The site on this UPF0033 domain-containing protein poses a mixed chemical problem. Its helices and loops place prolines and other nonpolar side chains beside charged and polar groups, so a binder must cover greasy surface without leaving buried polar atoms unpaired. The binder here is a nanobody, and each chain is numbered sequentially. Every structure and effect described comes from a computer model of the interface, not from measurement.

Target sequence: MTDAPATDRTLDCKGLLCPMPIVKLSKMIKEMASGEVVVLEATDPGAVPDVIAWSKNTGHPLIAQDQEGKVMRFWIRKA

Starting nanobody: QVQLVESGGGLVQAGGSLRLSCAASGFTFGDDLFHWYRQAPGKEREWVAAIGDDGKDTHYADSVKGRFTISRDNAKNTVYLQMNSLKPEDTAVYYCNVLAFDSKNRLSVYWGQGTQVTVSS

Backbone model:
Amino acid sequence: MTDAPATDRTLDCKGLLCPMPIVKLSKMIKEMASGEVVVLEATDPGAVPDVIAWSKNTGHPLIAQDQEGKVMRFWIRKA
Amino acid sequence: QVQLVESGGGLVQAGGSLRLSCAASGFTFGDDLFHWYRQAPGKEREWVAAIGDDGKDTHYADSVKGRFTISRDNAKNTVYLQMNSLKPEDTAVYYCNVLAFDSKNRLSVYWGQGTQVTVSS
Repeated sequence: MTDAPATDRTLDCKGLLCPMPIVKLSKMIKEMASGEVVVLEATDPGAVPDVIAWSKNTGHPLIAQDQEGKVMRFWIRKA
Repeated sequence: QVQLVESGGGLVQAGGSLRLSCAASGFTFGDDLFHWYRQAPGKEREWVAAIGDDGKDTHYADSVKGRFTISRDNAKNTVYLQMNSLKPEDTAVYYCNVLAFDSKNRLSVYWGQGTQVTVSS
């Protein structure tokens, strides 16, 4: 990827605290087709362990992540 | 009904230590993630630490790394936060929460009521 992974959906969770980012991710993933990718944007550092645990427990892989300033981005593919 | 009850808060001088407990009832430890959050007066709630279901996957906020240790005792249904080298800026109400996944991968979230920690200079 020259800039960022290809994405089909964007989920803006900046300013939200646990558990809201993964609550919103859980709702979004239900509407996605297998193989689609969503990028989740968050600013709560607690989102890091949340997304890791969510991906592990649901089986939807976390395929990439980065951080620019206080904004973390997580790319999740629907399995 | 799931309940989380924090305890172990109190008044302590700077440089001191406290151990917080988060006792869970109505909940079987398994596919879960526990957090400690804290909120000082007039401030937004701040993440402190997290621990995964096997007790080995631990995460800490930069402000507490090296001073705080999160742990869990699944036999006692309890999560702990050992707080060492306490500073006045650690003064806050400390909350535990749990993110629990059921057999259909549905997420449930529960919060405790909080325990006050006051660190005097």

Each step mutates the template, meaning the best design so far, and is compared with it.

## Step 1: positions 29 and 107

With F to S at position 29 in CDR1 and L to F at position 107 in CDR3, predicted affinity increases. L107 touches only target I22, whereas F107 also reaches V23 and W54. Position 29 has no stable contact either way, so the larger ring is the likelier cause, although the mutations are not separated. Binder L33 and L99 lose contact with target A53 and C18, respectively. Both mutations enter the template.

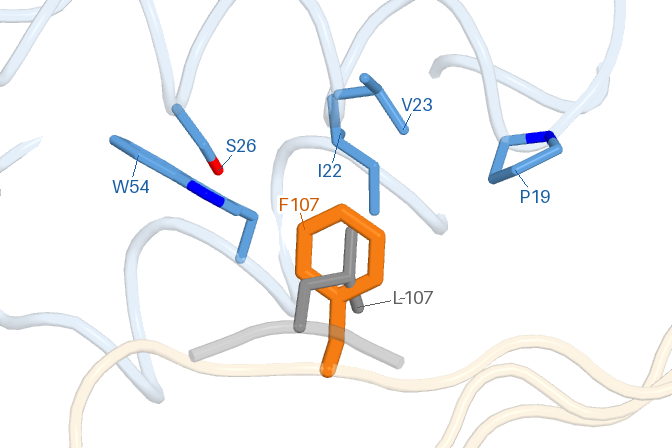
L to F at position 107 near target I22, V23 and W54, with the old side chain gray, the new one orange and target residues blue. Throughout, dashed lines are the polar contacts of just the one model drawn; the discussion ignores those that don't recur across predictions.

## Step 2: position 106

R to Y at position 106 in CDR3 leaves computed binding about the same. Neither side chain engages the target steadily, which may explain why losing a charge matters so little. The template keeps R106.

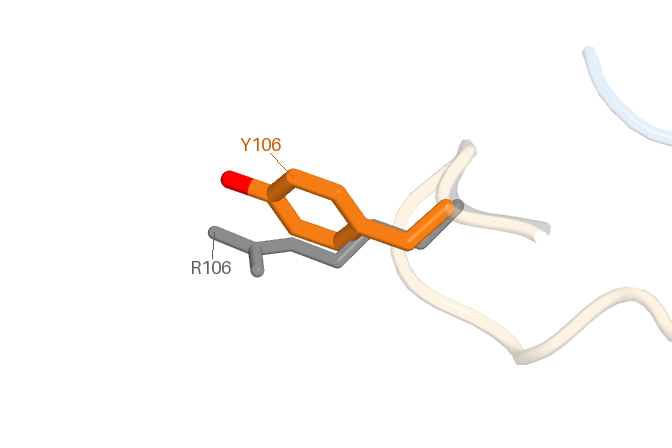
R to Y at position 106, with no target residue close enough to draw.

## Step 3: position 101

F to N at position 101 in CDR3 comes out behind in the prediction. The phenyl ring lies against target A53, W54 and N57, while the smaller, polar asparagine only grazes N57. Lost packing probably accounts for the decline, and F101 stays.

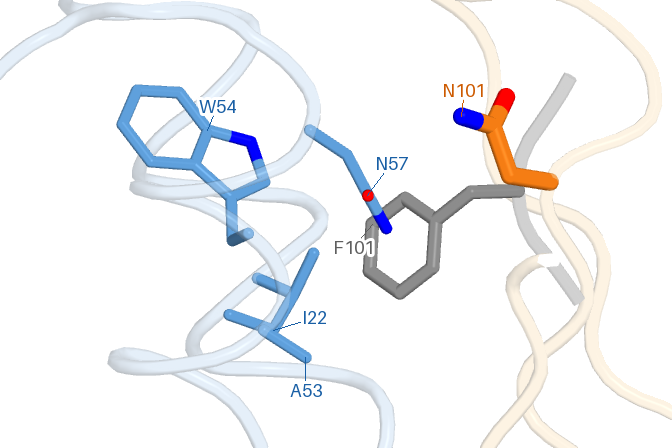
F to N at position 101 beside target A53, W54 and N57.

## Step 4: position 33

Predicted affinity is lower with L to Y at position 33 in CDR1. Leucine rests on target P49 and D50; tyrosine keeps P49 but trades D50 for A53. The long, flat side chain may fit this spot less well, and the template retains leucine.

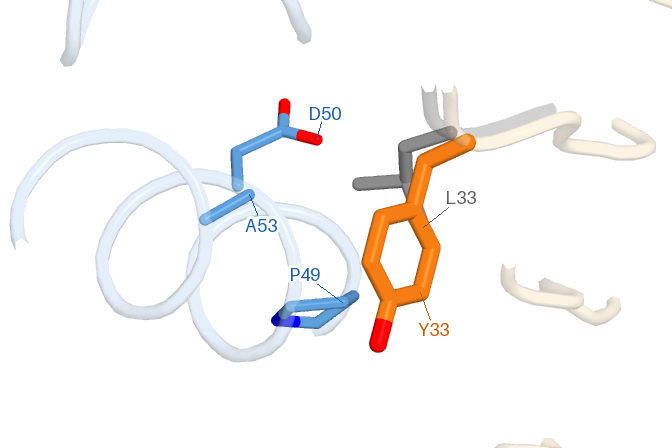
L to Y at position 33 near target P49, D50 and A53.

## Step 5: positions 35 and 105

H to F at position 35 in CDR1, with N to H at position 105 in CDR3, is computed to be strongly unfavorable. In the template, H35 touches target G46 and hydrogen-bonds to D50, while binder N105 touches target T58. The variant has no reliable pose and is dropped. Phenylalanine cannot supply the bond to D50, a plausible cause, but either mutation may contribute.

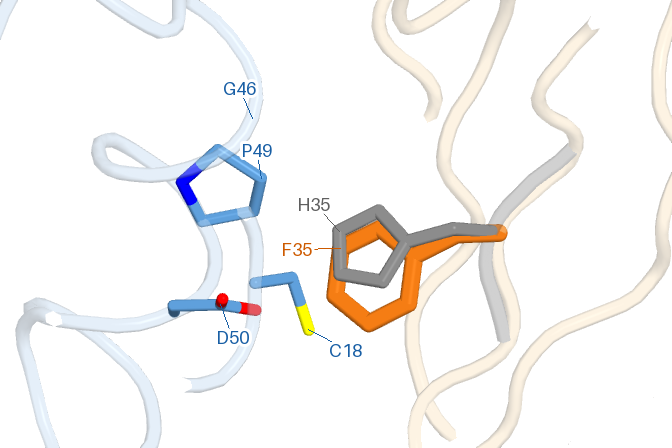
H to F at position 35, laid onto the template's pose near target G46 and D50.

## Step 6: positions 97 and 99

Computed binding goes down with two CDR3 mutations, N to Y at position 97 and L to F at position 99. N97 only brushes target C18, whereas Y97 packs against it and hydrogen-bonds to D50. F99 adds target A53 and W54 to leucine's contacts with I22 and D50. Binder D31 gains a salt bridge to target K56 and binder N105 a hydrogen bond to target N57, while binder H59 leaves target P49. These contacts, mostly gains, do not explain the result. Neither mutation is kept.

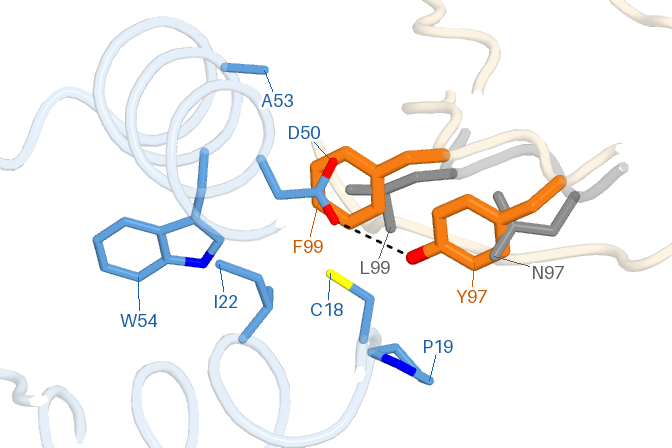
N to Y at position 97 and L to F at position 99 near target C18, I22, D50 and W54.

## Step 7: positions 33 and 101

Combining L to F at position 33 with F to W at position 101 decreases predicted affinity. F33 keeps target P49 but loses D50, as tyrosine does. W101 exchanges target A53 for T58, and binder F107 loses target W54. The cost cannot be assigned to either mutation alone, and the template is unchanged.

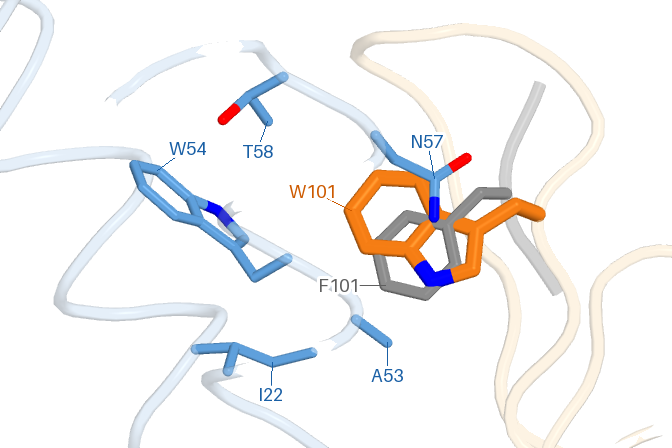
F to W at position 101 beside target A53, W54, N57 and T58.

## Step 8: position 105

N to G at position 105 comes out ahead in the prediction. Asparagine rests against target T58, whereas glycine only skims N57 and T58. Elsewhere, binder D31 forms a salt bridge with target K56. Glycine's flexibility may let the binder settle better, though the same bridge in step 6 shows that this contact guarantees no gain. G105 is carried forward.

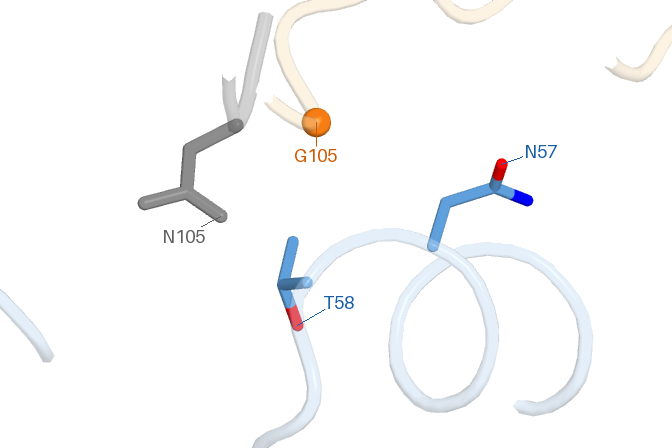
N to G at position 105 next to target N57 and T58.

## Step 9: positions 35 and 101

Predicted affinity is far lower after H to L at position 35 and F to V at position 101. No dependable pose emerges. Leucine cannot reproduce histidine's hydrogen bond to target D50, and valine offers less surface than phenylalanine to target A53, W54 and N57. Either loss could matter, and both mutations are discarded.

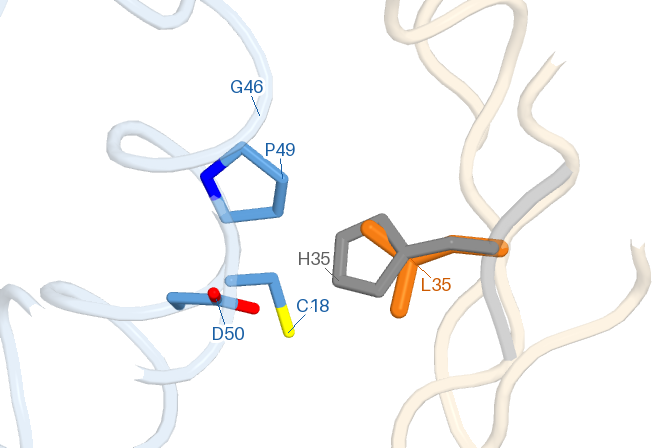
H to L at position 35, laid onto the template's pose near target G46, P49 and D50.

## Step 10: position 97

On its own, N to Y at position 97 is computed to be unfavorable. Tyrosine replaces a glancing contact with target C18 by packing against C18 and P19, so the contacts again leave the decline unexplained. The ring may be too bulky here. N97 remains.

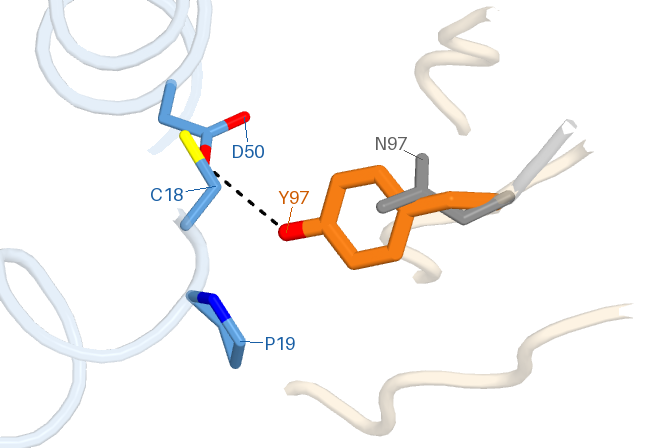
N to Y at position 97 near target C18, P19 and D50.

## Step 11: positions 50 and 99

A to G at position 50 in CDR2, with L to I at position 99, comes out about level in the prediction. Glycine gives up alanine's contact with target P49, while isoleucine keeps target I22 and D50 and adds C18. The effects may be small or may cancel. Neither mutation is adopted.

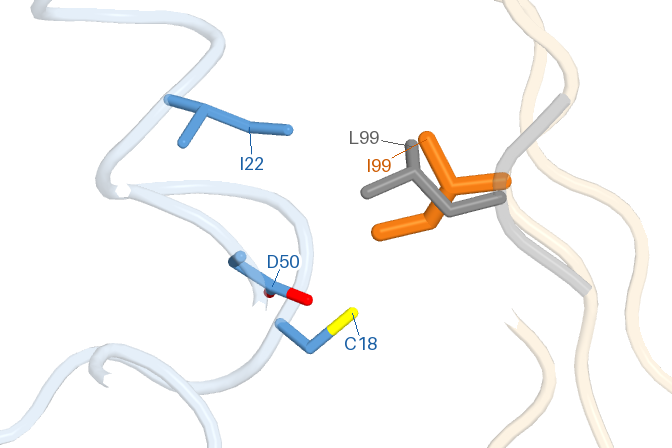
L to I at position 99 beside target C18, I22 and D50.

## Step 12: positions 53 and 101

Computed binding goes up with D to A at position 53 in CDR2 and F to W at position 101. Tryptophan preserves the contacts with target A53, W54 and N57 and extends to I22. Binder position 53 has no lasting contact before or after. The broader ring is a plausible cause, which would implicate F33 in step 7, but the removed charge or the presence of G105 may also matter. Both mutations join the template.

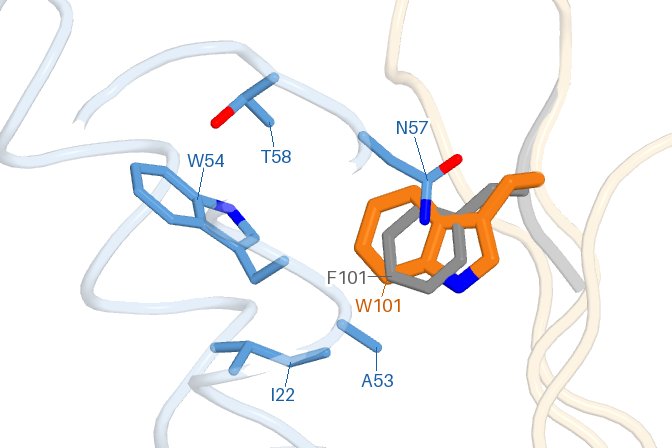
F to W at position 101 among target I22, A53, W54 and N57.

## Step 13: position 32

Predicted affinity is essentially unchanged by D to T at position 32 in CDR1. Neither residue holds a contact with the target, and binder L99 loses target I22 without evident cost. The template keeps D32.

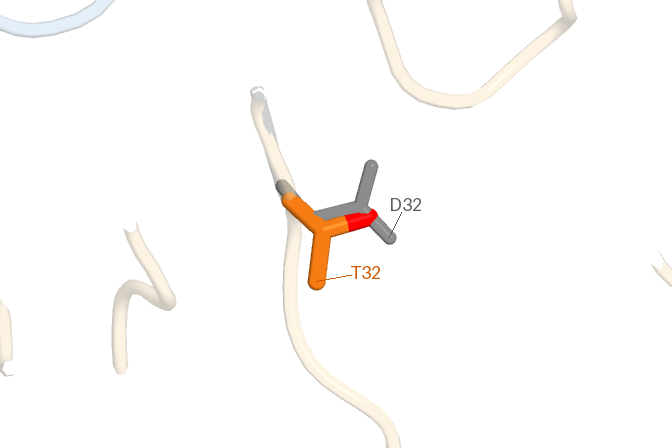
D to T at position 32, with no target residue near enough to show.

## Step 14: positions 105 and 107

Together, G to S at position 105 and F to H at position 107 come out behind in the prediction. Serine adds a hydrogen bond to the backbone of target N57, but histidine covers only I22 where phenylalanine also covers V23. A more polar ring may suit that greasy patch poorly, and losing glycine may cost something too. The template stands.

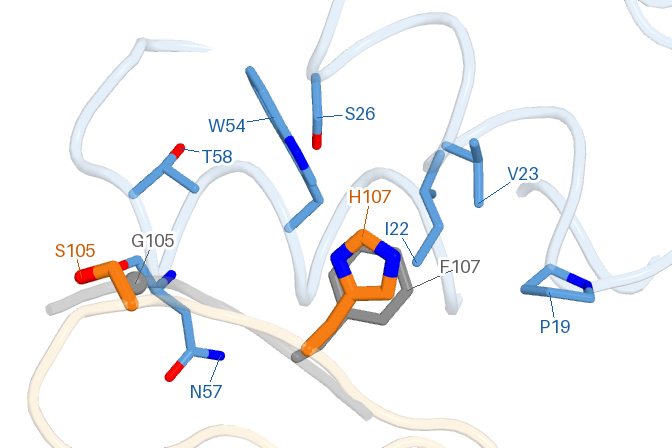
G to S at position 105 and F to H at position 107 near target I22, V23, N57 and T58.

## Step 15: position 101

With W to H at position 101, predicted affinity decreases sharply. Histidine maintains none of tryptophan's contacts with target I22, A53, W54 and N57. Binder D31 loses its bonds to target K56 and N57, and framework Y37 its bond to the target C18 backbone, although binder V109 gains contact with C18. The large ring appears to steady the wider interface, and it is retained.

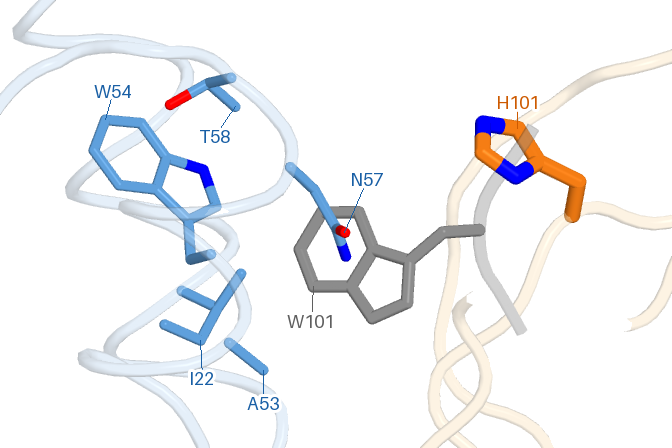
W to H at position 101 beside target I22, A53, W54 and N57.

## Step 16: positions 31 and 107

D to P at position 31 in CDR1, with F to A at position 107, comes out far behind in the prediction. Proline still touches target N57 but forfeits the hydrogen bond to it and the salt bridge to K56. Alanine scarcely reaches target I22 and misses V23. Binder H35 also leaves target G46, while framework W47 gains target P49. Polar and nonpolar losses may both contribute, and neither mutation is kept.

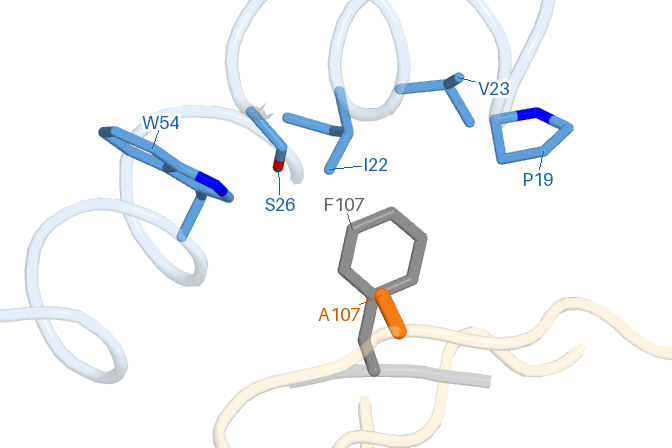
F to A at position 107 near target I22, V23 and W54.

## What the predictions favor

The best design is the template from step 12, whose predicted affinity is far higher than the starting nanobody's and whose interface is modelled with confidence. Its new residues are S29, A53, W101, G105 and F107.

Final nanobody: QVQLVESGGGLVQAGGSLRLSCAASGFTSGDDLFHWYRQAPGKEREWVAAIGADGKDTHYADSVKGRFTISRDNAKNTVYLQMNSLKPEDTAVYYCNVLAWDSKGRFSVYWGQGTQVTVSS

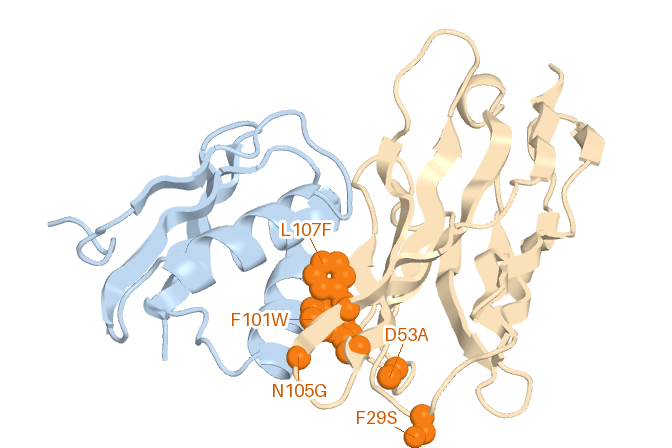
The final complex, with the target pale blue, the binder pale orange and side chains that differ from the start as orange spheres.

The predictions favor large, mostly nonpolar rings in CDR3: tryptophan at position 101 against target I22, A53, W54 and N57, and phenylalanine at 107 against target I22 and V23. Between them, glycine is preferred to asparagine at 105.

The favored design also gives the target's charges polar partners. Binder H35 bonds to target D50, binder D31 pairs with target K56, and framework Y37 bonds to target D44. Support for H35 and D31 comes from paired mutations, and Y37 is never varied. Leucines at binder positions 33 and 99 supply compact packing alongside them.

The computed results argue against smaller or more polar residues at 101 and, less directly, at 107. They also disfavor nonpolar replacements for H35 and aromatic bulk at 33 or 97, even where that bulk creates new contacts.